# Side-chain recognition between an antibody Fv and blr1755

The target was the uncharacterized protein blr1755 from *Bradyrhizobium diazoefficiens*.

Target sequence: MINLTDSAVNAIKSAISSSERRAGGLRVMIEAGGCNGFKYKMGIADEPKPDDTVIDCDGLKVFVDSKSREHLAGTTIDFVLAPESSGFTFHNPNAATNCSCGKSFG

Starting Fv, with heavy (HC) and light (LC) chains each numbered sequentially: VH: QVQLVQSGAEVKKPGASVKVSCKASGYISPDYVTNWMRQAPGQGLEWMGWIYPGEDKITYADKFQGRVTFTLDTSISTAYMELSRLRSDDTAVYYCARFHVRKPDENYWGQGTLVTVSS VL: DVVMTQSPLSLPVTLGQPASISCRSSQSLADSFGVVLLHWYLQKPGQSPQLLIYLLPFRASGVPDRFSGSGSGTDFTLKISRVEAEDVGVYYCMQARSVPLTFGQGTKLEIK

A model of the two together, with the target as the first chain:
């Protein structure tokens, strides 16, 4: 199961609240690439894809890509406001490596 | 609950330096960024820069670069701001403020320190 | 530097009536994901500033629900649905999108 911190949930809700387009929730997936072979990808989505797993995180719907679900299990998404590293970070405790930016893993 | 207590008011002559302290009532984790702001009499708020121990980062606003130094003594939970080559337009109330990088509503301000620069 | 422009700068309001403060930024305050890095502060007479609203719409702990923040891109609004005597002070918007962090000029709210 993927986990979102309170900071991440609030940041995503902030982004949705300023958007003029319809938003059903957050979609999360992985792609091949990045410094360690896999890279996290997420965005605001209107509705889940047919095979997405749908999770509720404090009133935020999260659509997890079916092909990515096993790789994302146990991953924590956080949001940090820091001088040179502001943004979303991802941590998978089962990954062999995590990139220092928090956006890729191996 | 965190309280930030700043050092007392100071009167300085042009060309002098001032060092303002900002002591936290308890342990401050590396997840806090210490900001320094000032507010001239009857004016708005002006950001001077920040010190972030979590990433060993210090940033000074360009306006103060070369005149201001931030330090942090973690053993006594105290931040310092030193401003040199003071001039009359540096007269202001100086605030420290600690913002949490993950909990934006954890946002604590000191009571302010009046620094008066007069000949 | 991001310039923050507030209007009005002086806001006399009758007790119990609504109030609205505008804040405009010279650049978008949204990050690459769309998170809006805008906060509002209230400085009551003789006090330090205190956080009122963060990340656009969220009220800080202890802030009553008569306060609300909204906006997008470069145009933001703080609304008070029913002004109370304790709301007197100077309101500042602040952007945290880029350094240097910058504040609006302030809006002085007074009871008339």
């Amino acid at each position: 199961m993927i986990n979102l911190t309170d900071s991440a949930v609030n940041a995503i809700k902030s982004a949705i609240s300023s958007s003029e387009r319809r938003a059903g929730g957050l979609r999360v997936m992985i792609e091949a690439g990045g410094c360690n072979g896999f890279k996290y990808k997420m965005g605001i989505a209107d509705e889940p894809k047919p095979d997405d797993t749908v999770i509720d995180c404090d009133g935020l719907k999260v659509f997890v890509d079916s092909k990515s679900r096993e790789h994302l299990a146990g991953t924590t998404i956080d949001f940090v406001l820091a001088p040179e590293s502001s943004g979303f970070t991802f941590h998978n405790p089962n990954a062999a490596t995590n990139c220092s930016c928090g956006k890729s893993f191996g | 609950q965190v309280q930030l207590v700043q050092s007392g008011a100071e009167v300085k002559k042009p060309g002098a330096s001032v060092k303002v302290s900002c002591k936290a009532s308890g342990y401050i984790s590396p997840d806090y960024v210490t900001n320094w702001m000032r507010q001239a009499p009857g004016q708005g708020l002006e950001w001077m820069g920040w010190i972030y121990p979590g990433e060993d980062k210090i940033t000074y606003a360009d306006k103060f670069q070369g005149r201001v130094t931030f330090t942090l003594d973690t053993s006594i939970s105290t931040a310092y701001m030193e401003l040199s080559r003071l001039r009359s337009d540096d007269t202001a109330v100086y605030y420290c403020a600690r913002f949490h990088v993950r909990k934006p509503d954890e946002n604590y301000w000191g009571q302010g320190t009046l620094v008066t620069v007069s000949s | 530097d991001v310039v923050m422009t507030q209007s009005p700068l002086s806001l006399p309001v009758t007790l119990g009536q609504p109030a609205s403060i505008s804040c405009r930024s010279s650049q978008s305050l949204a990050d690459s994901f769309g998170v809006v890095l805008l906060h509002w502060y209230l400085q009551k007479p003789g006090q330090s500033p205190q956080l009122l609203i963060y990340l656009l719409p969220f009220r800080a702990s202890g802030v009553p629900d008569r306060f609300s923040g909204s906006g997008s891109g470069t145009d933001f609004t703080l609304k008070i649905s029913r002004v109370e005597a304790e709301d007197v002070g100077v309101y500042y918007c602040m952007q945290a999108r880029s350094v240097p962090l910058t504040f609006g000029q302030g809006t002085k709210l007074e009871i008339k």

All structures were computer models, and their binding was predicted rather than measured.

## The light-chain rim and CDR-H3

Round 1 changed LC Asp31 to Val in CDR-L1 and LC Leu56 to Phe in CDR-L2, and predicted affinity decreased. The valine settled against target Phe79, but the phenylalanine only grazed target Ser18, where leucine had rested. Neighboring LC Leu55 lost its backbone hydrogen bond to target Ser14, suggesting that the ring disturbed the loop. The starting design remained the reference, the basis for further changes.

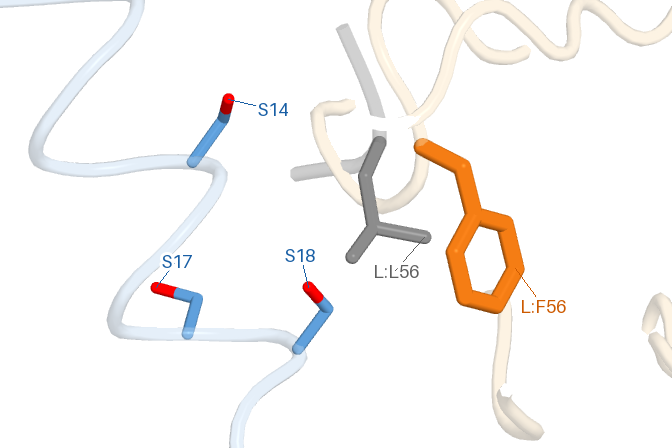
LC Leu56 to Phe near target Ser14, Ser17 and Ser18, with the old side chain gray, the new one orange and target residues blue. Dashes in these pictures mark polar contacts in a single prediction; the text follows the consensus of the predictions, so the two can differ.

Round 2 combined HC Phe99 to Trp, Val101 to Ile and Arg102 to Tyr in CDR-H3 with LC Ala96 to Gln in CDR-L3, for a slight predicted gain. Isoleucine preserved the fit along target Val80 to Ala82 and the main-chain hydrogen bond with Leu81. Tyrosine replaced a salt bridge to target Asp78 with packing. The tryptophan had no steady contact and the glutamine merely brushed target Leu81, leaving the source of the gain unclear. All four changes entered the reference.

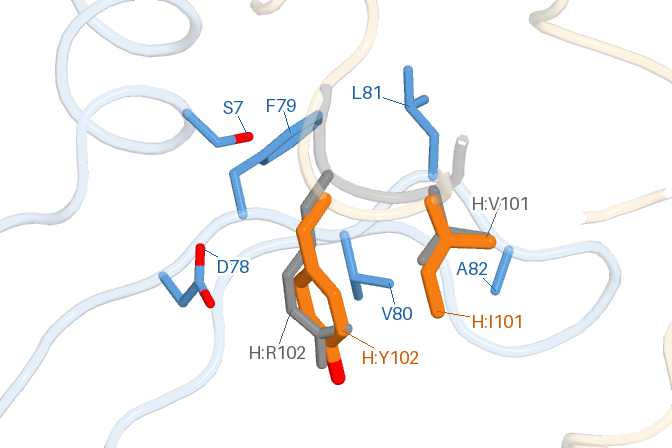
HC Val101 to Ile and Arg102 to Tyr beside target Ser7 and Asp78 through Ala82.

## Around the target strand and its adjoining loop

In round 3, HC Glu55 to Leu in CDR-H2 was predicted to impair binding slightly. Glutamate had hydrogen-bonded to the target loop at Glu84 and Ser85. Leucine's side chain could form no such bonds and only skimmed Ser85, which probably explained the loss. Glutamate stayed.

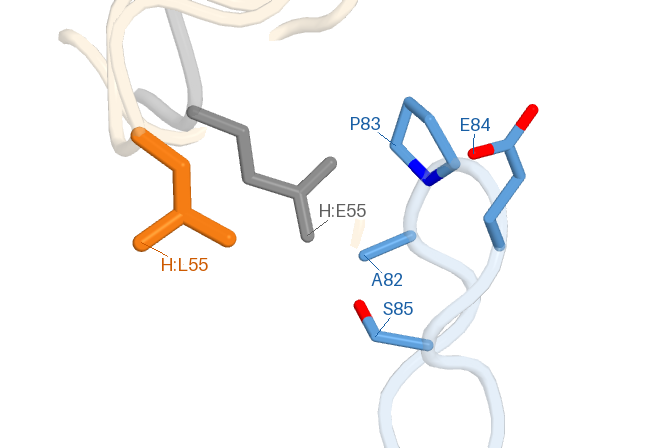
HC Glu55 to Leu beside target Ala82 through Ser85.

Round 4 introduced HC Ile101 to Tyr with LC Val35 to Met, Leu55 to His and Phe58 to Leu, giving a far poorer predicted binder that was discarded. The isoleucine had lain along target Val80 to Ala82, and the valine against target Ala11, Phe79 and Phe88. Larger side chains may have crowded these sites, but the complex could not be modelled reliably, and no single change could be blamed.

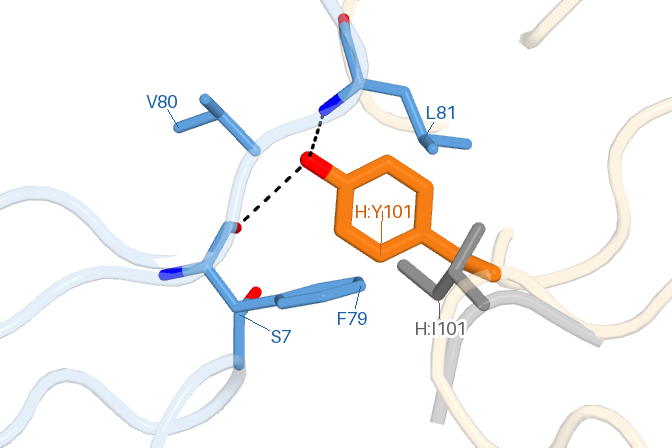
HC Ile101 to Tyr near target Ser7 and Phe79 through Leu81, with the old binder laid onto the new pose.

Round 5 returned HC Ile101 to Val and HC Tyr102 to Arg, leaving predicted affinity about the same. Valine held the main-chain bond to target Leu81, and arginine recovered the salt bridge to target Asp78. This hinted that round 2 owed more to its other changes. The reference stood.

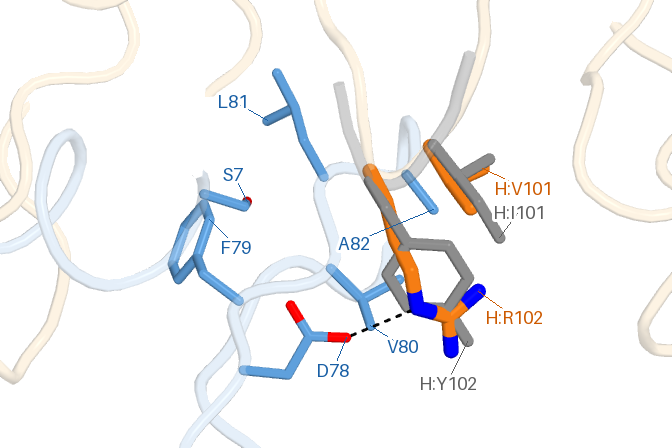
HC Ile101 to Val and Tyr102 to Arg beside target Ser7 and Asp78 through Ala82.

Round 6 paired LC Asp31 to Asn with LC Leu101 to Tyr in CDR-L3, with no appreciable effect on predicted binding. Where the old residues had made little contact, asparagine hydrogen-bonded to target Ser86 and tyrosine to the backbone of target Pro83. However, HC Glu55 and Lys57 lost contacts with target Glu84, perhaps cancelling the benefit. The reference was unchanged.

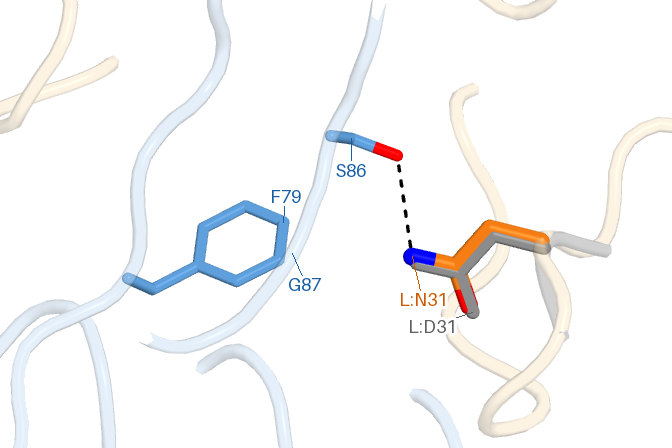
LC Asp31 to Asn near target Phe79, Ser86 and Gly87.

In round 7, HC Tyr102 to Arg alone left predicted affinity essentially level. Both residues lay against target Val80 and made a backbone hydrogen bond to target Ser7. Arginine's salt bridge to target Asp78 brought no net advantage, possibly because pairing charges meant stripping water from them. Tyrosine stayed.

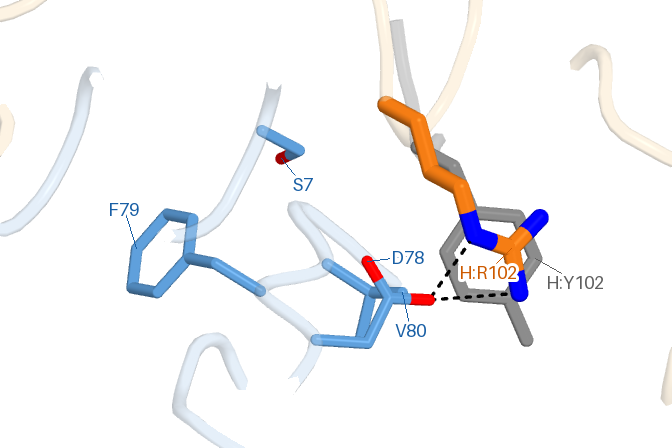
HC Tyr102 to Arg beside target Ser7, Asp78 and Val80.

## The hydrophobic patch and the surrounding loops

Round 8 combined HC Glu55 to Lys with LC Phe33 to Leu, Gly34 to Ile and Pro57 to Leu, and predicted binding hardly moved. In CDR-L1, the phenylalanine had covered a largely hydrophobic target patch including Ile12, Met42, Ile44 and Phe88. Its replacement made no steady contact, but the pose shifted and LC Ile34 took over much of that surface, apparently compensating. The lysine lost glutamate's hold on the target loop. The set was not adopted.

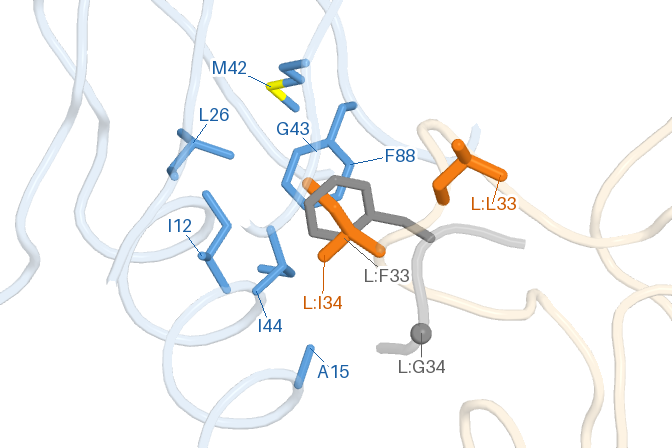
LC Gly34 to Ile and Phe33 to Leu at target Ile12, Met42, Ile44 and Phe88.

Round 9 changed HC His100 to Asp in CDR-H3 and LC Pro57 to Leu in CDR-L2, and predicted affinity increased slightly. HC position 100 had no steady contact before or after, and the leucine only brushed the target helix at Lys13, Ser14 and Ser17. The benefit may have been indirect: HC Trp99 gained a hydrogen bond to the backbone of target Leu81, and LC Gly34 a backbone hydrogen bond to target Ser18. Both changes joined the reference.

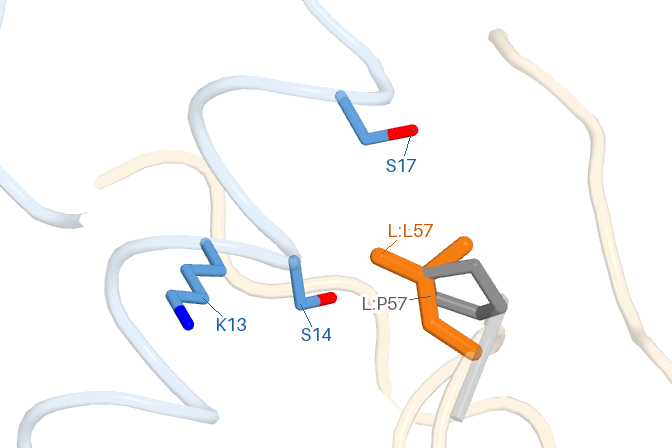
LC Pro57 to Leu beside target Lys13, Ser14 and Ser17.

Round 10, HC Ile101 to Thr, produced a slight predicted loss. Threonine retained the main-chain bond with target Leu81 but gave up contact with Val80. Since valine had been tolerated earlier, the position seemed to prefer a nonpolar branched side chain to a polar one of similar shape. Isoleucine stayed.

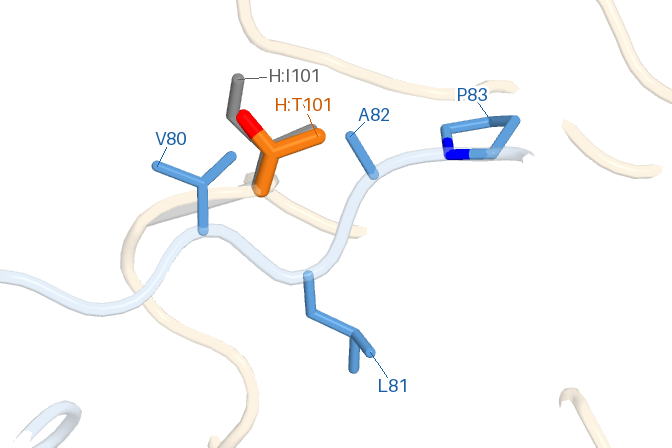
HC Ile101 to Thr along target Val80 through Pro83.

Round 11 brought together HC Glu55 to Leu, HC Lys57 to Ile, LC Leu57 to Asn and LC Val99 to Tyr, and predicted affinity decreased sharply. The old HC residues and LC Val99 had bordered the target loop from Pro83 to Ser85. Greasier or bulkier groups may have suited that partly polar loop poorly, but no dependable pose emerged to show the cause. All four changes were dropped.

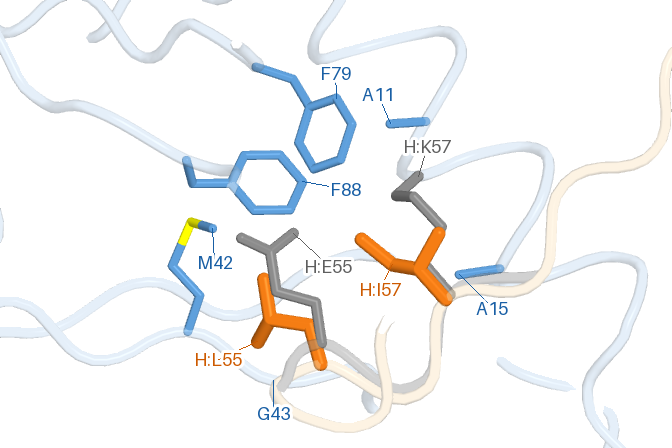
HC Glu55 to Leu and Lys57 to Ile, with the old binder laid onto the new pose and target Ala11, Met42, Phe79 and Phe88 drawn.

## Light-chain contacts from helix to loop

In round 12, LC Phe58 to Asn in CDR-L2 gave a slightly better predicted binder. The ring had leaned on target Asn10 and Lys13. Asparagine stayed against Asn10 and hydrogen-bonded to its backbone, plausibly a better match for this polar stretch of helix. The variant became the reference.

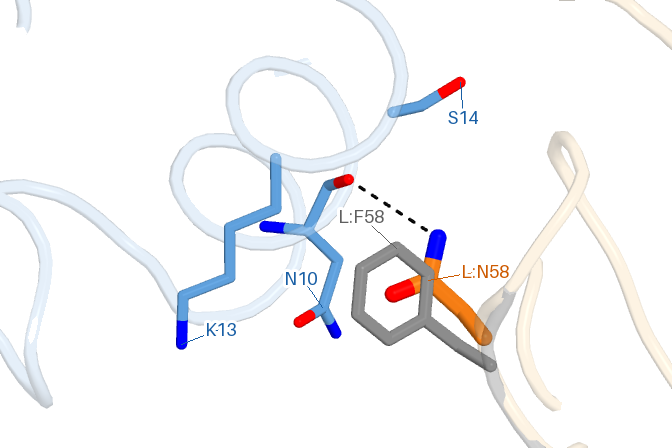
LC Phe58 to Asn beside target Asn10, Lys13 and Ser14.

Round 13 repeated LC Asp31 to Asn and LC Leu101 to Tyr, which were now predicted to improve binding slightly. Neither old residue had steadily touched the target. Asparagine hydrogen-bonded to the backbone of target Ser86, while tyrosine bonded to the backbone of target Pro83 and, unlike in round 6, also nestled against that proline, as did HC Trp99. Aromatic rings pair well with proline, which may have outweighed the hydrogen bonds lost from CDR-H2. Both changes were kept, their value apparently dependent on the surrounding design.

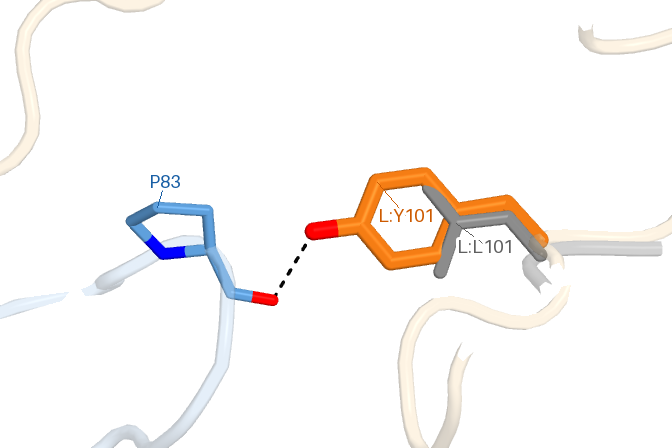
LC Leu101 to Tyr beside target Pro83.

Round 14 changed LC Asn58 to Val, with little difference in predicted affinity. Valine kept the contact with target Asn10 without the hydrogen bond, so the gain in round 12 may have reflected smaller size more than polarity. Asparagine remained in the reference.

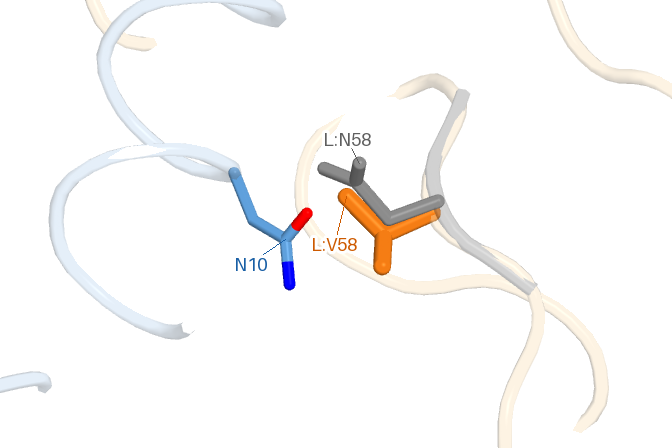
LC Asn58 to Val beside target Asn10.

Round 15 combined HC Trp99 to Leu and Tyr102 to Arg with LC Phe33 to Tyr and Leu57 to Pro, for a large predicted loss. Leucine lost tryptophan's contacts with target Leu81 and Pro83. LC Tyr33 left most of the hydrophobic patch and hydrogen-bonded to target Ser104 and Phe105, perhaps because its hydroxyl resisted burial. These seemed likelier causes than the arginine, which had been neutral in round 7, but neither was tested alone. The reference was retained.

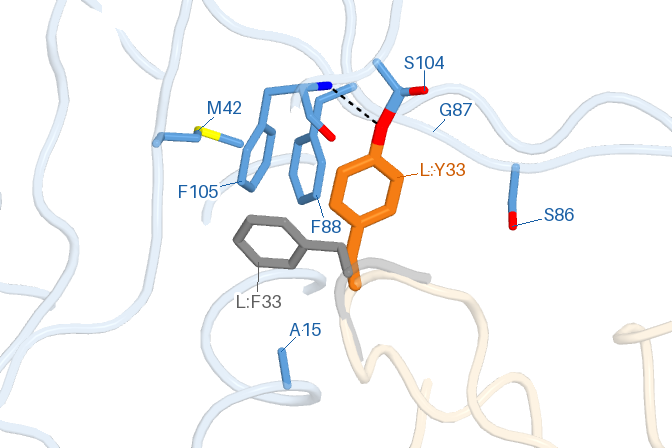
LC Phe33 to Tyr among target Met42, Phe88, Ser104 and Phe105.

## The assembled interface

The best design came from round 13. It was a far better predicted binder than the start, with a confidently modelled interface. It carried HC Trp99, Asp100, Ile101 and Tyr102, together with LC Asn31, Leu57, Asn58, Gln96 and Tyr101.

Final sequence: VH: QVQLVQSGAEVKKPGASVKVSCKASGYISPDYVTNWMRQAPGQGLEWMGWIYPGEDKITYADKFQGRVTFTLDTSISTAYMELSRLRSDDTAVYYCARWDIYKPDENYWGQGTLVTVSS VL: DVVMTQSPLSLPVTLGQPASISCRSSQSLANSFGVVLLHWYLQKPGQSPQLLIYLLLNRASGVPDRFSGSGSGTDFTLKISRVEAEDVGVYYCMQQRSVPYTFGQGTKLEIK

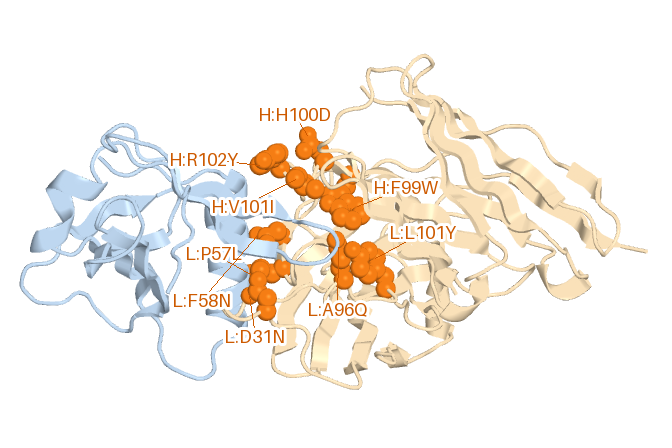
The final complex, with the target pale blue, the binder pale orange and side chains that differ from the start as orange spheres.

The predictions favored nonpolar cover for the target patch around Met42, Ile44 and Phe88, supplied by LC Phe33 with LC Val35 alongside. At target Val80 and Leu81, they favored Ile or Val at HC 101, anchored by a main-chain hydrogen bond. Around target Leu81 and Pro83, the preferred design placed aromatic residues able to bond to backbone, HC Trp99 and LC Tyr101. Polar partners, HC Glu55, HC Lys57 and LC Asn31, lined target Glu84 to Ser86, although the glutamate ended close to a like charge.

HC 102 accepted Tyr or Arg, and LC 58 suited a compact Asn or Val. The predictions argued against Thr at HC 101 and Leu at HC 55. Less certainly, because the changes came in groups, they also disfavored extra bulk at HC 101, LC 35 or LC 56, a hydroxyl on LC Phe33, and removal of HC Trp99.